# Nanobody Contacts on the Strand Face of CppA

The target is the CppA protein from a member of the Bacillota, and the binder is a nanobody of 124 residues. Binding here is modelled, not measured, so experiments could disagree with any structure or outcome below.

Target sequence, CppA: MTLFDKVVFKTPVVRVNNRDLNIAFYESTLGFKLISEENAIAIFSSWENPENTFIIEESPEYRTRAVDGTKKLAKIVVKTSKKDIEQLLARDNDFEKIFQGQNGYAFEAVSPEGDHFILHCEDNLNELKEINKPEIKKEEHYKGISHFTFESITLNVLNKEESQSFYQDLFDGQFPIHLDFQEAEGDDLQIEPNETWDIEILENQVPSDFDLLALKKAIESKGYSAYLDAKETVLVLSDLSNIEIWFQK

Starting nanobody sequence: QVQLVESGGSLVQPGGSLRLSCAASGRTSSIYNVGWFRQAPGKEREFVAAINWSGRSTNYADSAKGRFTLSRDNTKNTVYLQMNSLKPDDTAVYYCAAVNFRLDPRLSHHYQYWGQGTQVTVSS

Backbone model:
Amino acid sequence: MTLFDKVVFKTPVVRVNNRDLNIAFYESTLGFKLISEENAIAIFSSWENPENTFIIEESPEYRTRAVDGTKKLAKIVVKTSKKDIEQLLARDNDFEKIFQGQNGYAFEAVSPEGDHFILHCEDNLNELKEINKPEIKKEEHYKGISHFTFESITLNVLNKEESQSFYQDLFDGQFPIHLDFQEAEGDDLQIEPNETWDIEILENQVPSDFDLLALKKAIESKGYSAYLDAKETVLVLSDLSNIEIWFQK
Amino acid sequence: QVQLVESGGSLVQPGGSLRLSCAASGRTSSIYNVGWFRQAPGKEREFVAAINWSGRSTNYADSAKGRFTLSRDNTKNTVYLQMNSLKPDDTAVYYCAAVNFRLDPRLSHHYQYWGQGTQVTVSS
């Protein structure tokens, strides 16, 4: 049993085929700021909030492949400002769908790996109406997204009830990002990391004084395995789909 | 479980070369990174080099850059550390380590599995 009142969701981590192609998408279409590129990993932030983080990892050379059938990652919902959505829409990029909401526009974009992102500025997403691309005046010095928050992640899973119970039982409803589960069929929905171009990690940050050893023992008391490094700075476990859940100081 | 066995350590003259091998067995499909570390008597263990399991991404300590090269033989689950232009300061026990997660490959505390080490001695 765990209590996570000070745990913060940091980022999903997605595996990609072509790092340069994917960097171009995240910088131009989603407006992210590339801040680091080491060891086949690209780390992004926003332009005004350095705590904002998004991470991609390029596939190992020839050992990974596209997902066969349904991907684990169905959708990532990102909230930002009305101005950022307008200025991103003003760019000369392709969007899967564009919407009018109550507070402003929203859009769906699809990465080179087929990962779907919804960007919006609404208090309630259930009032979006699909529209054609609006004409928006570009601001001369707009650099990219000023800030963002990951609101929810939708995951395709073999058994919705079991996945919901896993997260509820281990985290007592306190998992720091809202996860939606969709029941689906697919040969790759439980594939191990480092095999396909899909989501691989849900990364959380914990305070420097957080008791990761106590968390490991709680997880083990529920019958699951968890890795804890020798200095107790990072804990990793796998969910039922073999997505890694990280707790890092 | 992953098991690692180092080999290839020996006595060499300054300027010489050695190739160290790290043979992995067990659940080797789970490995993300393999790293080499070394420890001289009376010194702290230090990072030497690391390679991801695909062999594409490598990291080298400053003391190793330009002299040491990592490679991997996919058919044998083996990582090689080719050490050229060896210096007396390279004398140490060399350890192979592996980790199943994409943690910083330069930090020894991130590694899950360790070999028992192989002695490299560079002596004039």

The site poses a mixed chemical problem. Strands of the target offer a greasy patch (Ile41, Val234, Val236, Trp246) interrupted by acids (Glu57, Glu203, Glu244). The surrounding loops add more acids, Glu192, Glu195 and Asp229, but also a basic Arg63. A binder must cover the grease while answering charges of both signs. In the starting design, the third binding loop (CDR3) lies over the strands, and CDR1 and CDR2 face the loops. Residues are numbered sequentially along each chain, so loop positions may differ from conventional antibody numbering.

## Step 1: F101Y and L103S

Both changes fall in CDR3. The binder's Phe101 packs against the target's Tyr227, Val236 and Glu244, and its Leu103 against Val234 and Trp246. For the variant with F101Y and L103S, predicted affinity decreases relative to the best design so far, which stays as it was. The model gives no reliable placement of the new side chains. A likely reason is that Ser103 is too small and polar for its greasy neighbors, though the pair was tested together.

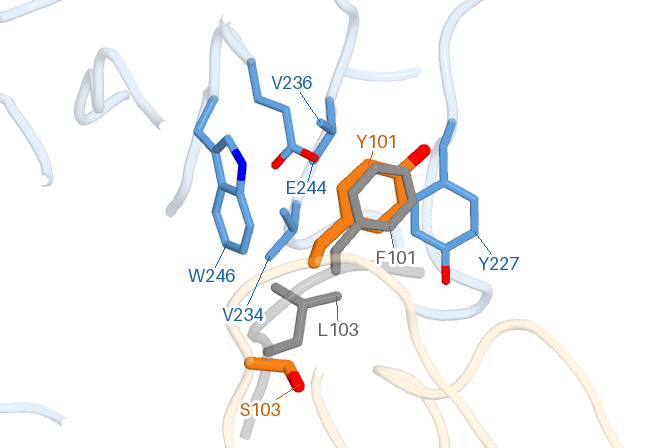
F101Y and L103S near the target's Tyr227, Val234, Val236, Glu244 and Trp246, with old side chains gray, new ones orange and target residues blue. Here and below, any dashes link polar atoms that lie close in one sampled model; only those that persist from model to model count as bonds in the text.

## Step 2: F101L and P105D

Phe101 is exchanged for leucine, and Pro105, a CDR3 residue with no steady target contact, for aspartate. Looking at F101L with P105D, the predicted binding verdict is unfavorable, and neither change is kept. The new contacts cannot be read with confidence. Leucine is greasy but lacks the flat aromatic ring that Phe101 offers Tyr227, which may explain part of the loss; Asp105 may contribute too.

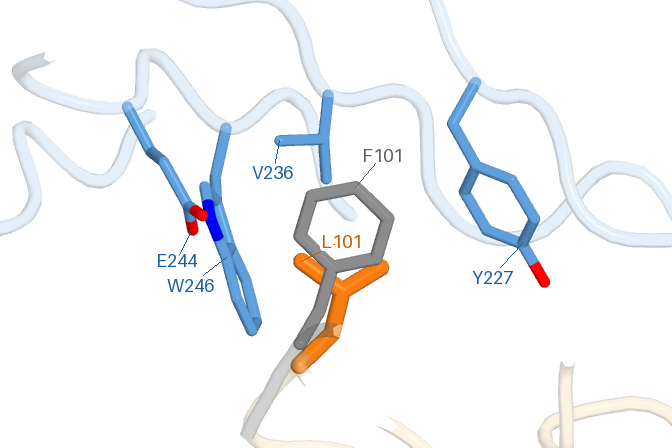
F101L near the target's Tyr227, Val236, Glu244 and Trp246.

## Step 3: R102L and H110D

The binder's Arg102 packs on the target's Glu57 and Trp246 and forms a salt bridge with Glu57. His110 makes a hydrogen bond to Tyr227 through its own backbone. Carrying R102L and H110D, the binder is probably weaker than the best design so far, which is retained. No dependable pose emerges for either new residue. The pair removes a positive charge and adds a negative one at an acidic site, a plausible reason for the loss.

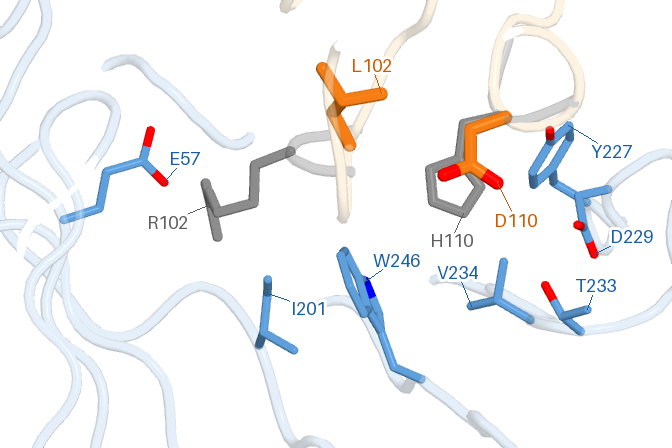
R102L and H110D, with the variant laid onto the earlier design's pose, near the target's Glu57, Tyr227, Asp229, Val234 and Trp246.

## Step 4: T58L and P105D

In CDR2, Thr58 only grazes the target's Asn39; Pro105 is again the partner position. With T58L and P105D under evaluation, the resulting binder is predicted to be a looser binder of the target than the best design so far, and both changes are dropped. The modelled interface is too uncertain to show what the new side chains do. Since the original residues contribute little direct contact, the contacts do not explain the result.

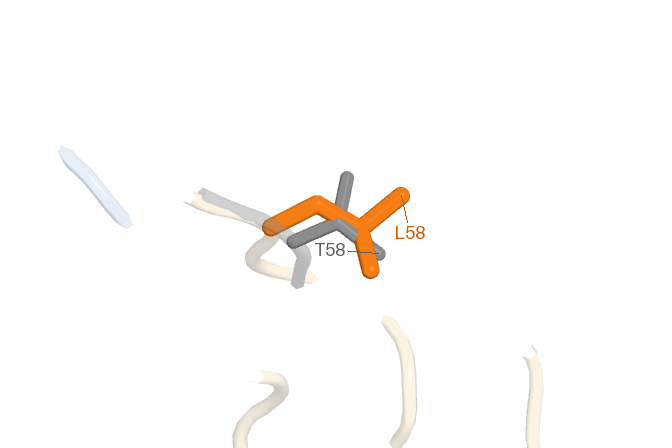
T58L, with no target residue close enough to be drawn.

## Step 5: L103V and P105K

Leu103, packed on the target's Val234 and Trp246, becomes the shorter valine, while Pro105 becomes lysine. For L103V with P105K, predicted target affinity is lower than that of the best design so far, which remains in place. The new contacts are unresolved. Valine is still greasy, so a loss of size at 103 is one possible cause, but the lysine cannot be excluded.

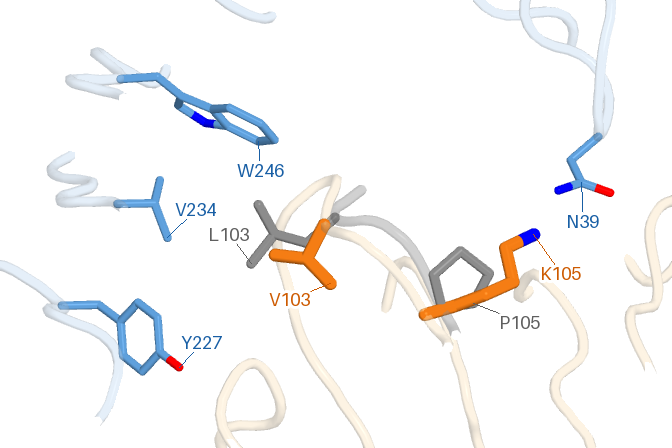
L103V and P105K near the target's Asn39, Tyr227, Val234 and Trp246.

## Step 6: S57N and H110Y

Ser57 in CDR2 lightly touches the target's Asn39, and His110 in CDR3 holds Tyr227 through its backbone. For the variant with S57N and H110Y, predicted affinity increases relative to the best design so far, and both changes are carried forward. Asn57 now packs on Asn39. Tyr110 keeps the backbone hydrogen bond and adds packing on Asp229 and Val234, while Arg102 loses its packing on Trp246. The larger side chains probably help by covering more of the target, though their shares cannot be separated.

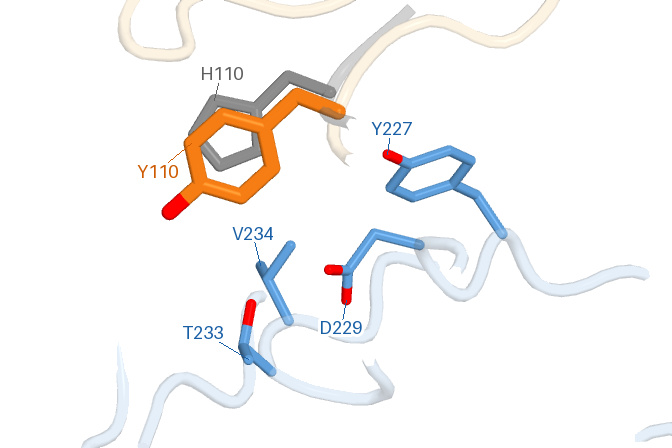
H110Y near the target's Tyr227, Asp229, Thr233 and Val234.

## Step 7: S29R and S54V

Ser29 in CDR1 has no steady contact with the target, whereas Ser54 in CDR2 packs on the target's Arg63. Looking at S29R with S54V, the predicted verdict is favorable, and both changes join the best design. Arg29 forms a salt bridge with Glu195 and a backbone hydrogen bond to Arg63, despite the like charge of that neighbor. Val54 shifts to Asn194. Arg56 loses packing on Pro60, and Tyr110 on Val234. The new salt bridge is the likeliest source of the gain, but S54V arrived with it.

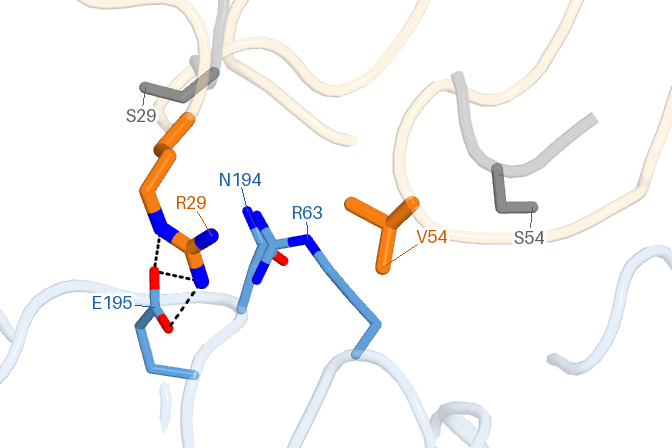
S29R and S54V near the target's Arg63, Asn194 and Glu195.

## Step 8: R29S and G55D

This pair returns position 29 to serine, giving up the contacts with Glu195 and Arg63, and places aspartate at Gly55, which lightly touches the target's Pro60 and Tyr62. Carrying R29S and G55D, the binder is probably far weaker than the best design so far, so Arg29 and Gly55 stay. Ser29 only brushes Glu195, and Asp55 only brushes Ala40. Packing by Val54 on Asn194 and by Asn57 on Asn39 also disappears. Losing the positive charge opposite Glu195 is a likely reason, with the share of Asp55 unknown.

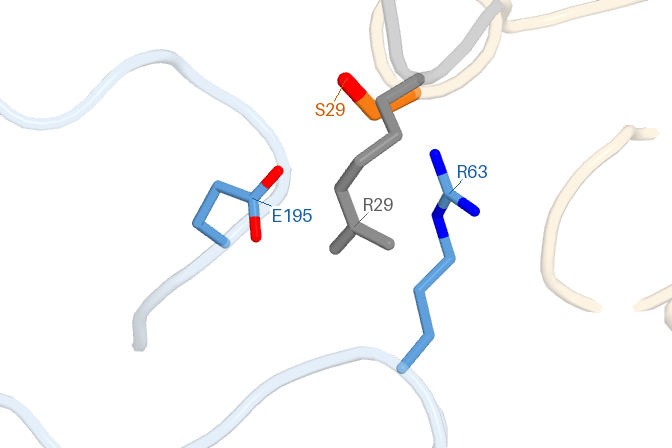
R29S near the target's Arg63 and Glu195.

## Step 9: G55N and F101Y

Gly55 is replaced by asparagine, and Phe101, now packed on the target's Tyr227, Val236, Glu244 and Trp246, by tyrosine. With G55N and F101Y under evaluation, the resulting binder is predicted to be a tighter binder of the target than the best design so far, and both changes are carried forward. Asn55 packs on Pro60, and Tyr101 keeps all four of Phe101's neighbors; Asn57 loses its packing on Asn39. The added contact from Asn55 may help, but F101Y could matter as well.

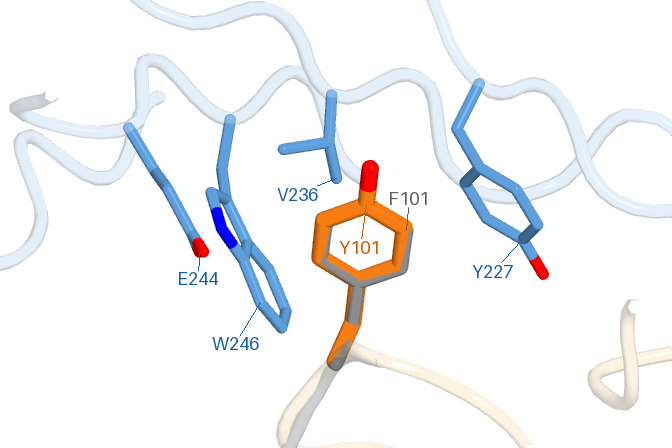
F101Y near the target's Tyr227, Val236, Glu244 and Trp246.

## Step 10: R102S and Q112M

In the current best design, Arg102 packs on the target's Ile41 and Trp246 and forms a salt bridge with Glu203. Gln112, also in CDR3, packs on Tyr227. For R102S with Q112M, predicted target affinity is much lower than that of the best design so far, and neither change is kept. Ser102 makes a hydrogen bond to Glu200, while Met112 still packs on Tyr227. Arg29 also loses its contacts with Arg63. The contacts point to the lost charge and bulk at 102, without proving it.

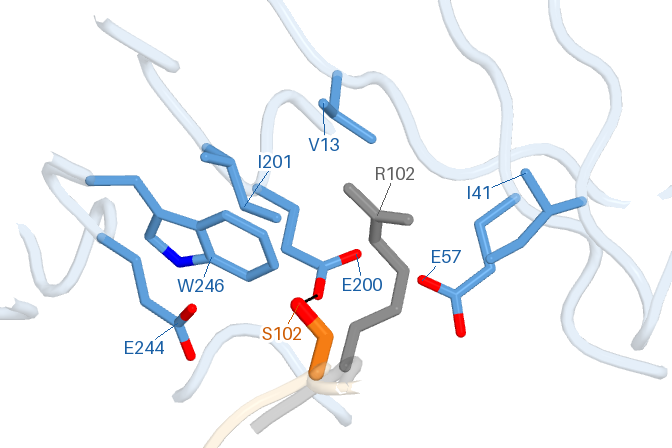
R102S near the target's Ile41, Glu57, Glu200 and Trp246.

## Step 11: I31L and R56N

Ile31 in CDR1 has no steady target contact, and Arg56 in CDR2 packs on the target's Tyr62. For the variant with I31L and R56N, predicted affinity is about matched to the best design so far, which is left unchanged. Leu31 still makes no steady contact, and Asn56 touches Tyr62 only lightly. The packing of Arg56 is probably worth little, unless the two changes offset each other.

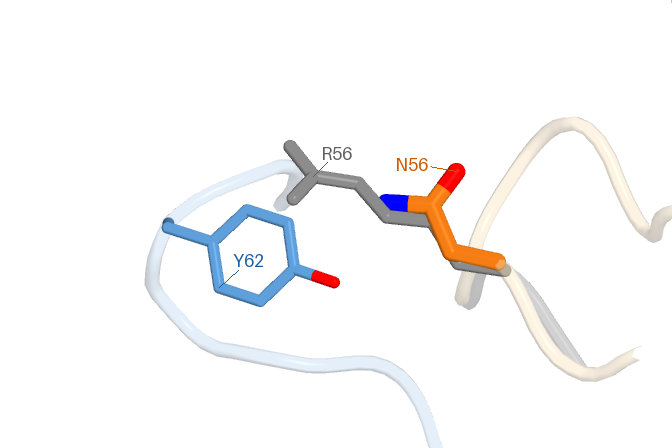
R56N near the target's Tyr62.

## Step 12: N57A and Y101I

Asn57 now only grazes the target's Asn39 and Ala40, while Tyr101 packs on Tyr227, Val236, Glu244 and Trp246. Looking at N57A with Y101I, the predicted verdict is strongly unfavorable, and both original residues stay. Ala57 packs on Asn39, and Asn55 gains a side-chain hydrogen bond to that residue's backbone. Ile101 keeps its neighbors except Glu244. The missing aromatic ring at 101 is the likelier cause, given that contacts near 57 hold up.

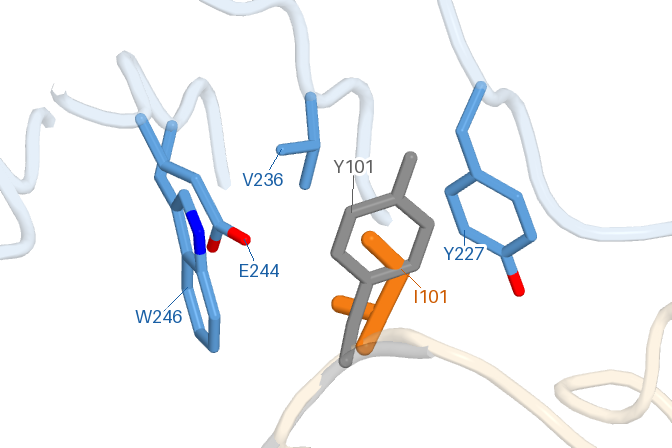
Y101I near the target's Tyr227, Val236, Glu244 and Trp246.

## Step 13: H109M and Y110M

His109 packs on the target's Asp229 and Lys231 and shares a backbone-to-backbone hydrogen bond with Ala230. Tyr110 bonds to Tyr227 through its backbone and packs on Asp229. Carrying H109M and Y110M, the binder is probably far weaker than the best design so far, which keeps both original residues. The new arrangement cannot be modelled with confidence. Methionine lacks the aromatic and polar character of either residue, a possible reason that does not separate the two positions.

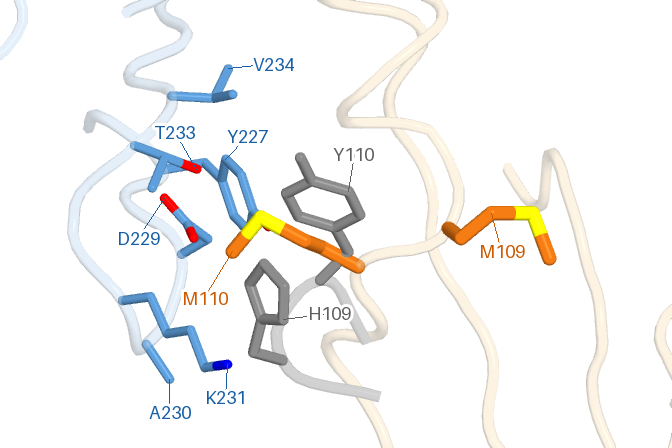
H109M and Y110M, with the variant laid onto the earlier design's pose, near the target's Tyr227, Asp229, Ala230 and Lys231.

## Step 14: Y32F and Y110N

Tyr32 in CDR1 packs on the target's Glu57 and hydrogen-bonds to it; Tyr110 has the contacts described in the previous step. With Y32F and Y110N under evaluation, the resulting binder is predicted to be a much looser binder of the target than the best design so far, and both changes are dropped. Neither new side chain has a trustworthy pose. Phenylalanine lacks the hydroxyl group that lets Tyr32 bond to Glu57, which may account for some of the loss, alongside the smaller residue at 110.

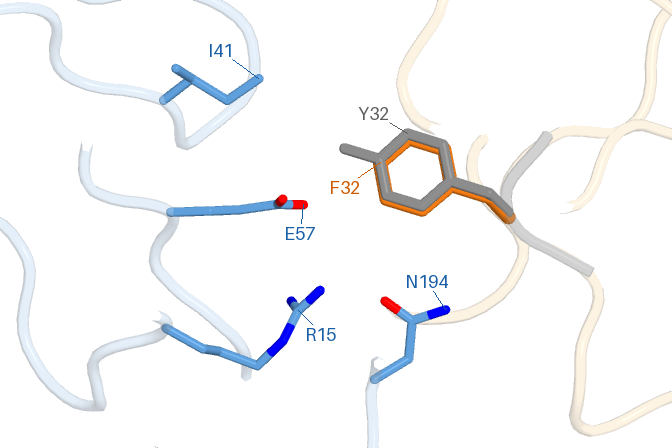
Y32F, with the variant laid onto the earlier design's pose, near the target's Arg15, Ile41, Glu57 and Asn194.

## Step 15: V54S and Y110H

Val54 packs on the target's Asn194, and Tyr110 on Asp229. For V54S with Y110H, predicted target affinity is much lower than that of the best design so far, and neither change is kept. Ser54 turns to Arg63. His110 keeps both the backbone bond to Tyr227 and the packing on Asp229, but Arg29 loses its contacts with Arg63, and Arg56 its packing on Tyr62. The direct contacts at 110 barely change, so they do not explain so large a drop.

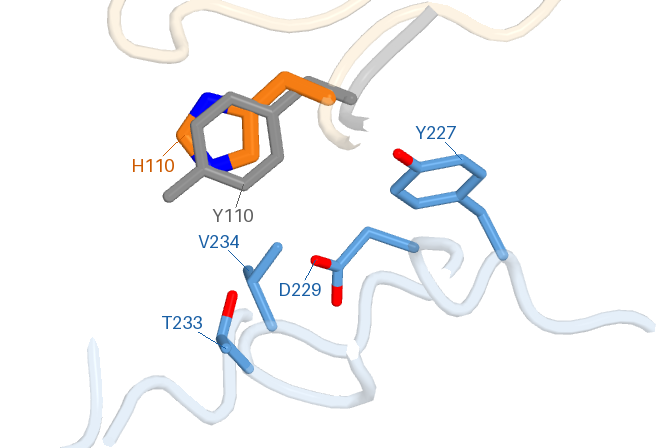
Y110H near the target's Tyr227, Asp229, Thr233 and Val234.

## The best design overall

The best design is the one reached at step 9. It carries S29R, S54V, G55N, S57N, F101Y and H110Y, and is predicted to bind far better than the starting nanobody.

Final nanobody sequence: QVQLVESGGSLVQPGGSLRLSCAASGRTRSIYNVGWFRQAPGKEREFVAAINWVNRNTNYADSAKGRFTLSRDNTKNTVYLQMNSLKPDDTAVYYCAAVNYRLDPRLSHYYQYWGQGTQVTVSS

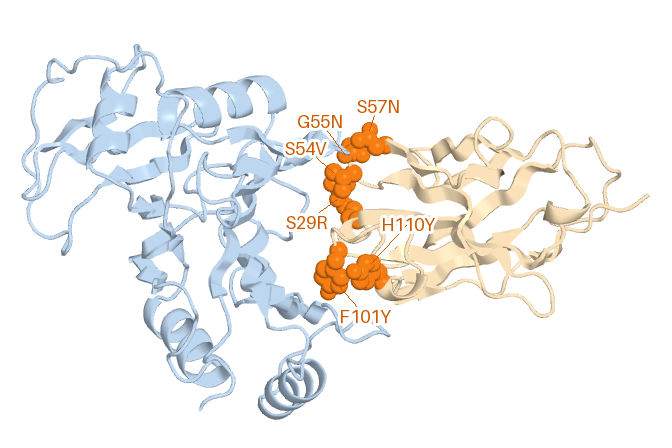
The whole final complex, with the target pale blue, the binder pale orange and the side chains that differ from the start shown as orange spheres.

## What this target wants from a binder

The predictions favor a CDR3 that covers the strands with grease and aromatic rings while keeping one positive charge. Position 101 seems to want an aromatic residue: tyrosine sits in the best design, while leucine and isoleucine appear only in losing pairs. Position 103 favors leucine, as both smaller replacements accompany losses. Position 102 favors arginine, which can pair with the target's Glu57 or Glu203. Tyrosine is the best residue seen at 110, where aspartate, methionine, asparagine and histidine all accompany losses. His109 is worth keeping, though it was changed only alongside Tyr110.

Around the loops, arginine at 29 suits Glu195, and Arg27, never varied, forms a salt bridge with Glu192. Tyr32 offers Glu57 a hydrogen bond. Val54, Asn55 and Asn57 belong to successful pairs, so their separate worth is unsettled. Positions 31 and 56 look tolerant of the modest changes tried.

The predictions advise against removing positive charge near the target's acids, shrinking Leu103, or replacing the ring at 101 with a branched greasy chain. Pro105 is also best left alone: it makes no steady contact, yet every pair that altered it lost, for reasons the contacts do not reveal.